Student: How can an antibody cover a patch of oily isoleucines while accommodating the negatively charged aspartates beside them? That is the problem posed by this site on a polymer-forming cytoskeletal protein from Sphingomonas.

The target sequence is: MTDQAQTLPSAGTFSGIVDGDARVRAGSSLEVKGIIGGDLIVEDGAEVRISGIVDGRVRFDDAKVDITGIVGE

The starting antibody Fv is: VH: EVQLVQSGAEVKKPGSSVKVSCKASGGTFSRYTISWVRQAPGQGLEWMGVILIIIDLTNYAQKFQGRVTITADESTSTAYMELSSLRSEDTAVYYCARSLLREFTIGYWGQGTLVTVSS VL: NFMLTQPHSVSESPGKTVTISCTRSSGSIGSRSVQWYQQRPGSAPTTVIYENNKRPSGVPDRFSGSIDSSSNSASLTISGLKTEDEADYYCQSLDLSLLAMVFGGGTKLTVL

The two are predicted to dock like this:
């Protein structure tokens, strides 16, 4: 995991741009509608709906992830 | 295979507007990223703006802010670029271009549309 | 905000190898992928390299791309040069913070 990943809000909708990796903390319930320039790291116990763009990979183990947008590998 | 087919050449007077169309075929249009790039005679490629259709987001180069409008019509799979307050310096070939990958890399170019602005 | 700088022109004889450089002014060349476009006179550009070093279908393997982090640059290399390779070549990368495509100024390749 990268320590330089930008932590996203724990709830609501993120519509901004992250020019790098981003992190969704455990316990979050977040819609990611914006643009993530790197990987999206989703901590265990988080719920995320990805409706925007993740240029990198979506990395998670024990999290609820729903992808309707564009993601990388 | 993705194809981008643009509208035909136009001759315009200074002060008027032009709207160039870019019809896409292949793939899922709502997932496209479409940029508009122009090239004045003898010059290089100049980025004008982009539409990210899936998140309904447009962004324009500062040089064109206030004069350019980029839109998309999902029902016809067509993107548009409108440039207003035309000047002779706007004489150029206008291209639409589509990103192939989620990394915003361009894989496909339209054939270009010559817009001539003459007094 | 970064710029991509290319030599204005390069020339080389048929059968030889040419390398066209593309230097990024600030930030890492590796932060976003680099594309290369070929534009023959009177024609639309076509992509010859994407994602730093990949070739679209139909592009000969004598076209190759590379990244050099120490010089903060990308390179397009064309081996076995043919007269049909005479064209303008543009590098391009994404400035994600501005949602902008950044093009190099272009390099005119002359095959003598």
């Amino acid at each position: 995991m990268t320590d330089q990943a930008q932590t996203l809000p724990s709830a609501g909708t993120f519509s901004g741009i992250v020019d790098g990796d981003a992190r969704v903390r455990a316990g979050s319930s977040l819609e990611v509608k914006g643009i993530i320039g790197g990987d999206l790291i989703v901590e265990d116990g988080a719920e995320v709906r990805i409706s925007g763009i993740v240029d990198g990979r979506v990395r998670f183990d024990d999290a609820k992830v729903d992808i309707t947008g564009i993601v990388g590998e | 295979e993705v194809q981008l087919v643009q509208s035909g050449a136009e001759v315009k007077k200074p002060g008027s507007s032009v709207k160039v169309s870019c019809k896409a075929s292949g793939g899922t249009f709502s997932r496209y990223t479409i940029s508009w790039v122009r090239q004045a005679p003898g010059q290089g490629l100049e980025w004008m703006g982009v539409i990210l259709i899936i998140i309904d987001l447009t962004n324009y180069a500062q040089k064109f802010q206030g004069r350019v409008t980029i839109t998309a019509d999902e029902s016809t799979s067509t993107a548009y670029m409108e440039l207003s307050s035309l000047r002779s310096e706007d004489t150029a070939v206008y291209y639409c271009a589509r990103s192939l990958l989620r990394e915003f890399t361009i894989g496909y170019w339209g054939q270009g549309t010559l817009v001539t602005v003459s007094s | 905000n970064f710029m991509l700088t290319q030599p204005h022109s390069v020339s080389e004889s048929p059968g030889k190898t040419v390398t066209i450089s593309c230097t990024r002014s600030s930030g890492s060349i590796g932060s976003r992928s680099v594309q290369w476009y070929q534009q023959r006179p009177g024609s639309a550009p076509t992509t010859v390299i994407y994602e730093n070093n990949k070739r679209p279908s139909g592009v000969p393997d004598r076209f190759s791309g590379s990244i050099d982090s120490s010089s903060n640059s990308a390179s397009l290399t064309i081996s076995g040069l043919k007269t049909e390779d005479e064209a303008d070549y543009y590098c391009q990368s994404l400035d994600l913070s501005l949602l902008a495509m950044v093009f190099g100024g272009g390099t005119k390749l002359t095959v003598l």

Tutor: The structures and outcomes here are all predictions, with no measured affinities behind them. Numbering is sequential along each chain. Initially, heavy-chain L52, I54 and I55 in CDR-H2 together cover target I35, I53 and I70, while light-chain R32 pairs with target D19 and D55.

Student: What happens with heavy-chain L to I at position 57 and R to L at position 102, plus light-chain L to I at position 96?

Tutor: This variant is expected to be a much weaker binder. In CDR-L3, residue 96 shifts from target I17 to I35, while heavy-chain R31 loses target G69 and I70. The two replaced heavy-chain residues only graze the target, before and after. The start remains the working design.

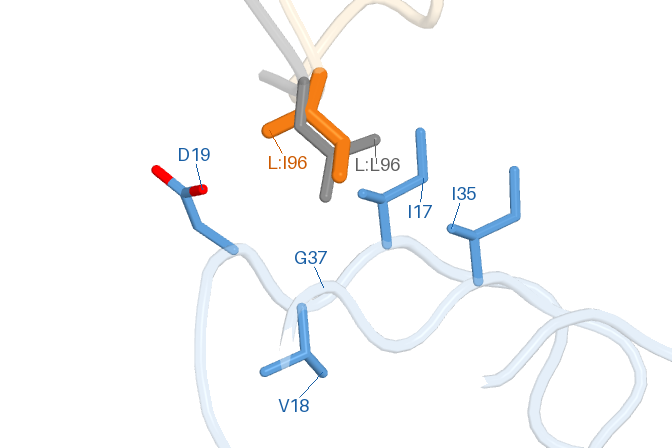
Light-chain L to I at position 96, with the old side chain gray, the new one orange, and target residues including I17, D19 and I35 blue. Dashes in these pictures mark polar contacts in a single prediction; a bond that most other predictions lack is treated as absent in the text.

Student: And heavy-chain E to Q at position 103, with light-chain G to D at position 30 and M to Y at position 101?

Tutor: They are predicted to improve binding, and all three enter the working design. In CDR-H3, the glutamate's backbone hydrogen-bonds to target D55; glutamine instead lies against target I53 and I70. Removing a negative charge near an aspartate may help, though the light-chain replacements, without steady target contact, could contribute.

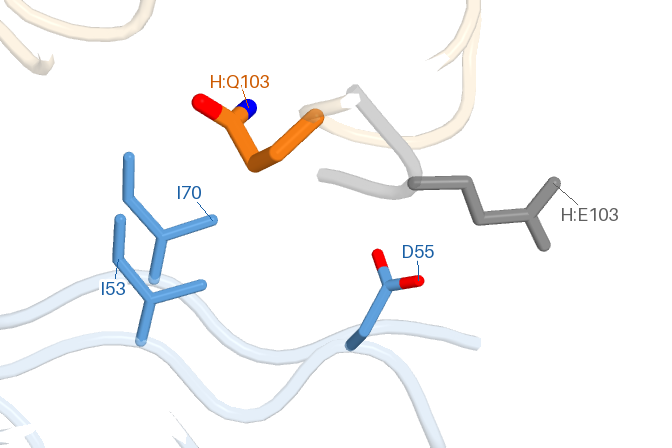
Heavy-chain E to Q at position 103, with target I53, D55 and I70.

Student: What about heavy-chain R to M at position 31, L to R at position 57 and Q to W at position 103?

Tutor: Predicted binding is about unchanged, so the working design stays. Methionine keeps target I70, arginine reaches target S15 and I17, and tryptophan hydrogen-bonds to target D55. Losses may offset these gains: heavy-chain L52 and F104 leave target I35.

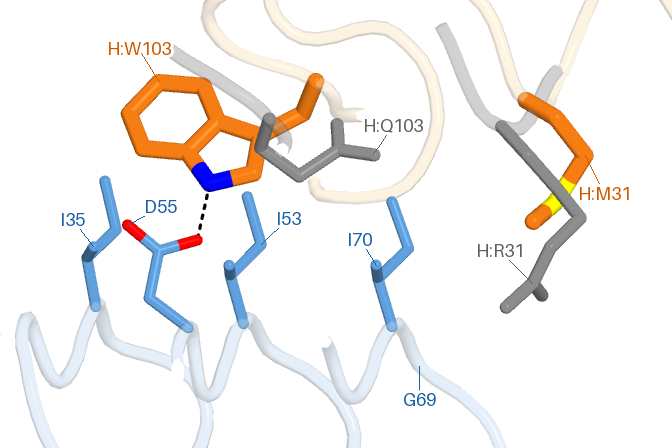
Heavy-chain Q to W at position 103 and R to M at position 31, with target I53, D55 and I70.

Student: Suppose we take heavy-chain T to N at position 33, with light-chain L to I at position 94 and A to V at position 100?

Tutor: This variant is more likely to bind, by the model, and becomes the working design. None of these positions steadily touches the target, so the effect may come through loop shape. Heavy-chain F104 gains target I53, and light-chain L96 trades target I17 for I35.

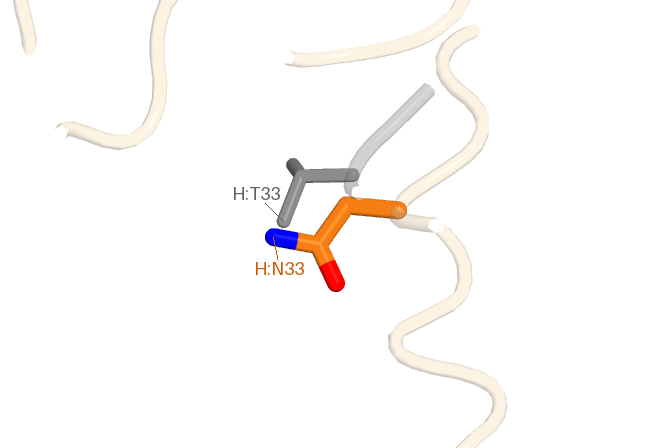
Heavy-chain T to N at position 33, with no target residue close enough to draw.

Student: How do heavy-chain R to L at position 31, I to P at position 54 and I to Q at position 55 fare?

Tutor: They are predicted to destabilize the complex greatly. In CDR-H1, leucine cannot supply arginine's hydrogen bond to the backbone of target G69. Proline abandons target I53 and I70, and glutamine bonds to the backbone of target S51 but leaves I35. Lost hydrophobic coverage plausibly contributes.

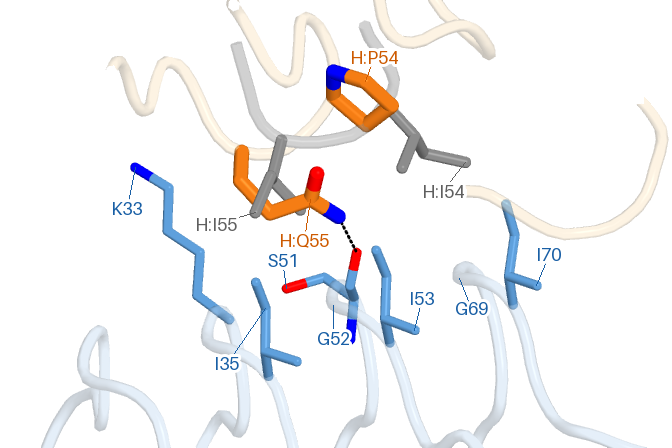
Heavy-chain I to Q at position 55 and I to P at position 54, with target I35, S51, I53 and I70.

Student: And heavy-chain I to L at position 55 and Q to E at position 103, with light-chain L to I at position 96?

Tutor: A far weaker binder is expected. Leucine touches more of the target and light-chain 96 keeps its partners, but glutamate puts a negative charge beside target D55. Repulsion is a reasonable suspect, though not isolated.

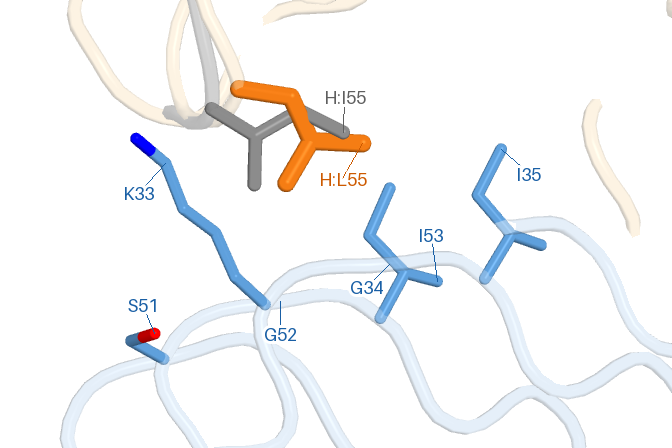
Heavy-chain I to L at position 55, with target K33, I35, G52 and I53.

Student: What of heavy-chain T to I at position 28 and L to R at position 101, with light-chain D to T at position 30?

Tutor: The variant is about as likely to bind, by the model, and is not kept. Heavy-chain 101 loses only a glancing touch on target I70, and the other positions have no lasting contact either way.

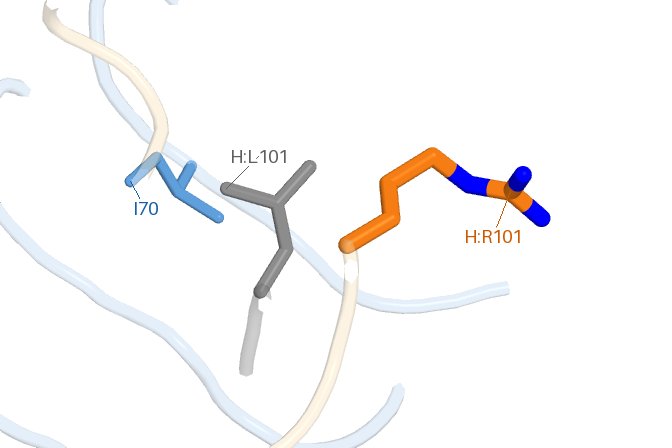
Heavy-chain L to R at position 101, with target I70.

Student: How about heavy-chain I to F at position 55 and T to I at position 58?

Tutor: The pair is predicted to impair binding severely. Phenylalanine keeps target G52 but exchanges I35 for I53, suggesting that the ring fits differently from isoleucine. Residue 58 makes no stable target contact, though it could affect CDR-H2 indirectly.

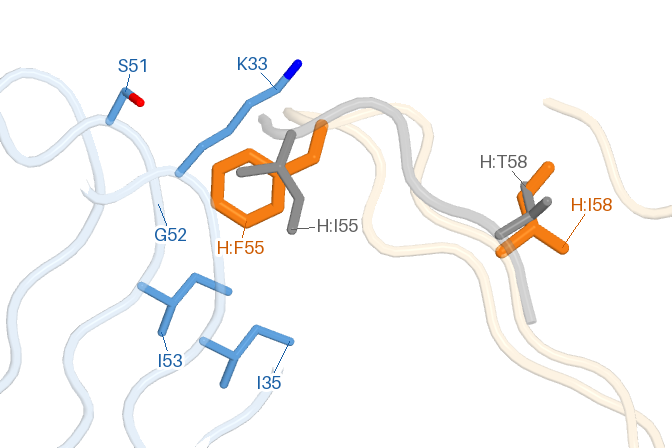
Heavy-chain I to F at position 55 and T to I at position 58, with target I35, G52 and I53.

Student: And heavy-chain R to K at position 31 with light-chain L to Y at position 96?

Tutor: By the model, this variant is much less likely to bind. Lysine preserves the charge and the contact with target I70, but loses the hydrogen bond to target G69. Tyrosine adds target I17 and G37, yet heavy-chain F104 leaves target I53. Either the missing bond or the added bulk could be responsible.

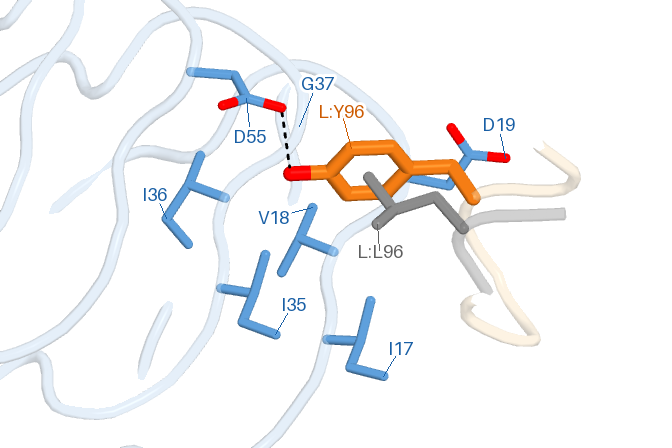
Light-chain L to Y at position 96, with target I17, D19, I35 and G37.

Student: What follows from heavy-chain Q to E at position 103, with light-chain L to I at position 96 and Y to M at position 101?

Tutor: Strong destabilization of the complex is predicted. Glutamate again sits near target D55, and heavy-chain F104 loses target I35 and I53. The replaced light-chain residues show no change in contacts. Repulsion fits, but both returns to glutamate also carry light-chain I96, so their effects cannot be separated.

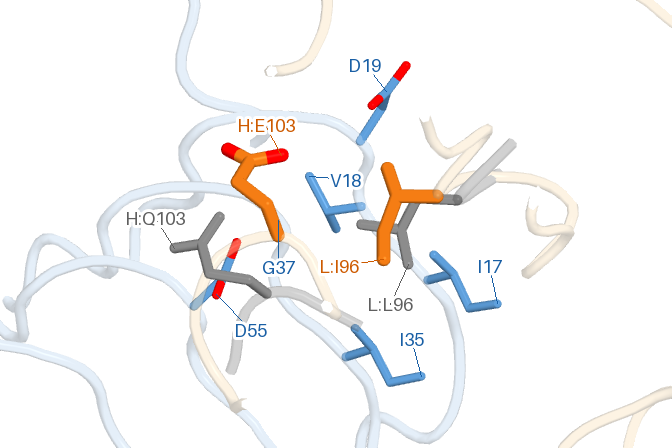
Light-chain L to I at position 96 and heavy-chain Q to E at position 103, with target D19, I35 and D55.

Student: What about heavy-chain S to D at position 99 and light-chain P to F at position 56?

Tutor: These are predicted to stabilize the complex, and both join the working design. They sit in CDR-H3 and CDR-L2 without steady target contact, so direct interactions don't explain the gain. Elsewhere, heavy-chain Q103 settles against target D55 and light-chain L96 regains target I17, while heavy-chain F104 releases target I53.

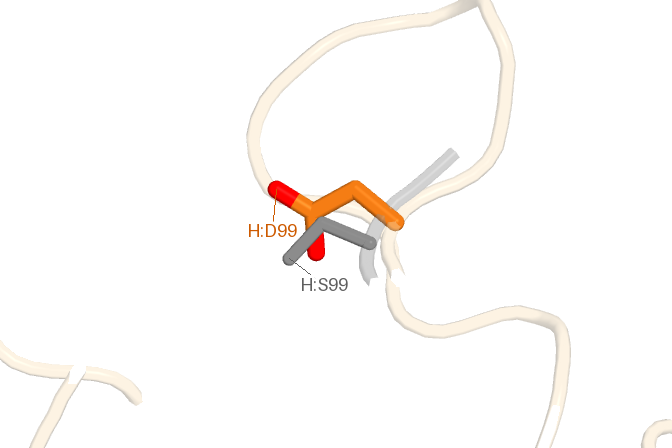
Heavy-chain S to D at position 99, with no target residue near enough to show.

Student: And heavy-chain I to Q at position 55 and R to Y at position 102, with light-chain L to W at position 99?

Tutor: This is expected to be a far weaker binder. It replaces two aliphatic residues that meet target I35 and removes the arginine forming a salt bridge with target D55. The variant cannot be placed reliably on the target, so its new contacts are unknown.

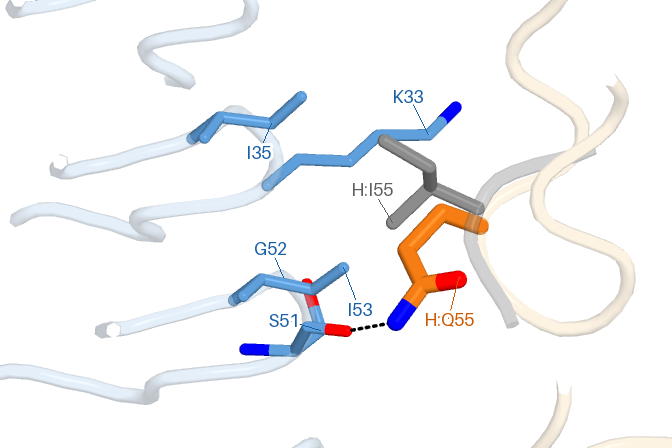
Heavy-chain I to Q at position 55, with target I35, G52 and I53.

Student: How does heavy-chain S to N at position 30 fare alongside light-chain I to L at position 94?

Tutor: The combination is predicted to impair binding. Neither position holds the target directly, but heavy-chain R102 loses its hydrogen bond to the backbone of target D55, and heavy-chain Q103 no longer rests against that aspartate. An indirect loop adjustment seems plausible.

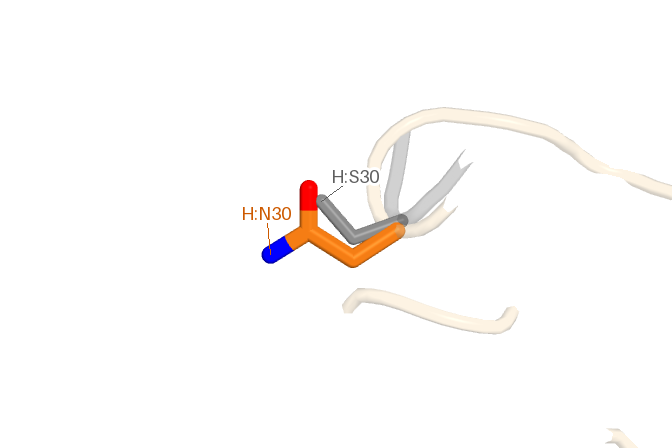
Heavy-chain S to N at position 30, with no target residue close enough to appear.

Student: And heavy-chain R to S at position 31, I to E at position 54 and I to L at position 55?

Tutor: Much weaker binding is expected. Serine loses the bond to target G69, glutamate loses target I53, and leucine moves from target I35 to I53. Placing a carboxylate against oily target I70 may also be costly.

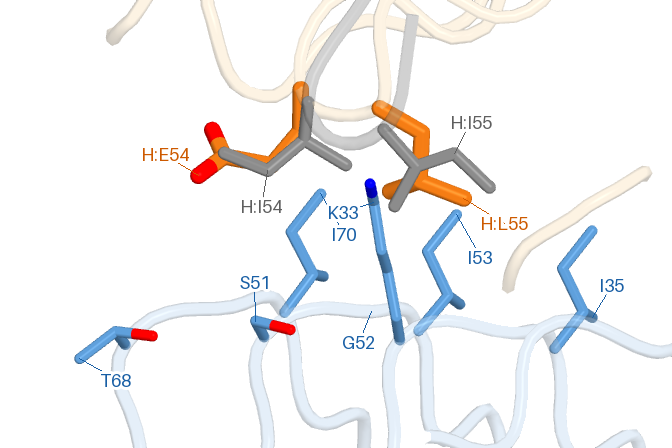
Heavy-chain I to L at position 55 and I to E at position 54, with target I35, I53 and I70.

Student: What about heavy-chain Q to H at position 103 with light-chain L to F at position 96?

Tutor: They are predicted to destabilize the complex sharply. Histidine leaves target I53 and only brushes D55, while heavy-chain R102 loses its salt bridge there. Phenylalanine adds target I36 and G37, so a wider footprint need not mean better predicted binding.

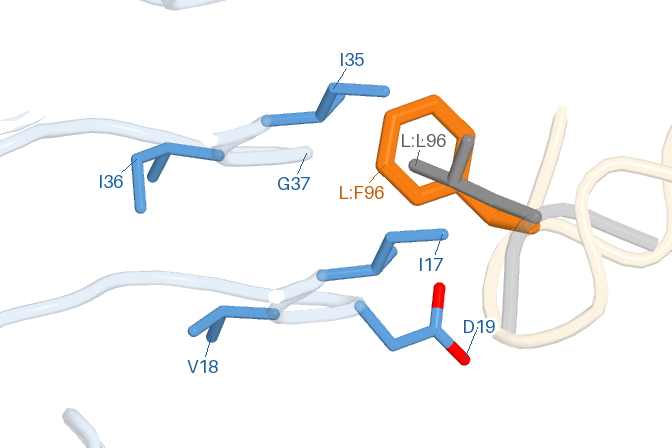
Light-chain L to F at position 96, with target I17, D19, I35, I36 and G37.

Student: Which design comes out best overall?

Tutor: The working design carrying heavy-chain N33, D99 and Q103 with light-chain D30, F56, I94, V100 and Y101. It is expected to be a much stronger binder than the start.

Its sequence is: VH: EVQLVQSGAEVKKPGSSVKVSCKASGGTFSRYNISWVRQAPGQGLEWMGVILIIIDLTNYAQKFQGRVTITADESTSTAYMELSSLRSEDTAVYYCARDLLRQFTIGYWGQGTLVTVSS VL: NFMLTQPHSVSESPGKTVTISCTRSSGSIDSRSVQWYQQRPGSAPTTVIYENNKRFSGVPDRFSGSIDSSSNSASLTISGLKTEDEADYYCQSIDLSLLVYVFGGGTKLTVL

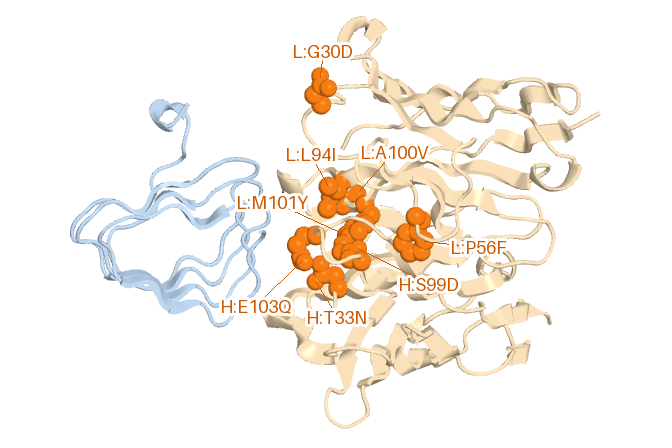
The whole final complex, with the target pale blue, the binder pale orange and side chains that differ from the start as orange spheres.

Student: So what does this target want from a binder?

Tutor: The predictions favor hydrophobic cover for its isoleucines: heavy-chain L52, I54, I55 and F104, with light-chain L96 and L99. They also favor arginines at heavy-chain 31, for the backbone of target G69, and at heavy-chain 102 and light-chain 32, for target D55, with neutral heavy-chain Q103 alongside.

They disfavor variants with glutamate at heavy-chain 54 or 103, with leucine, glutamine or phenylalanine at heavy-chain 55, or with isoleucine or an aromatic ring at light-chain 96. Positions away from direct contact appear to matter too. Because the replacements come in groups, each single-position preference remains an inference.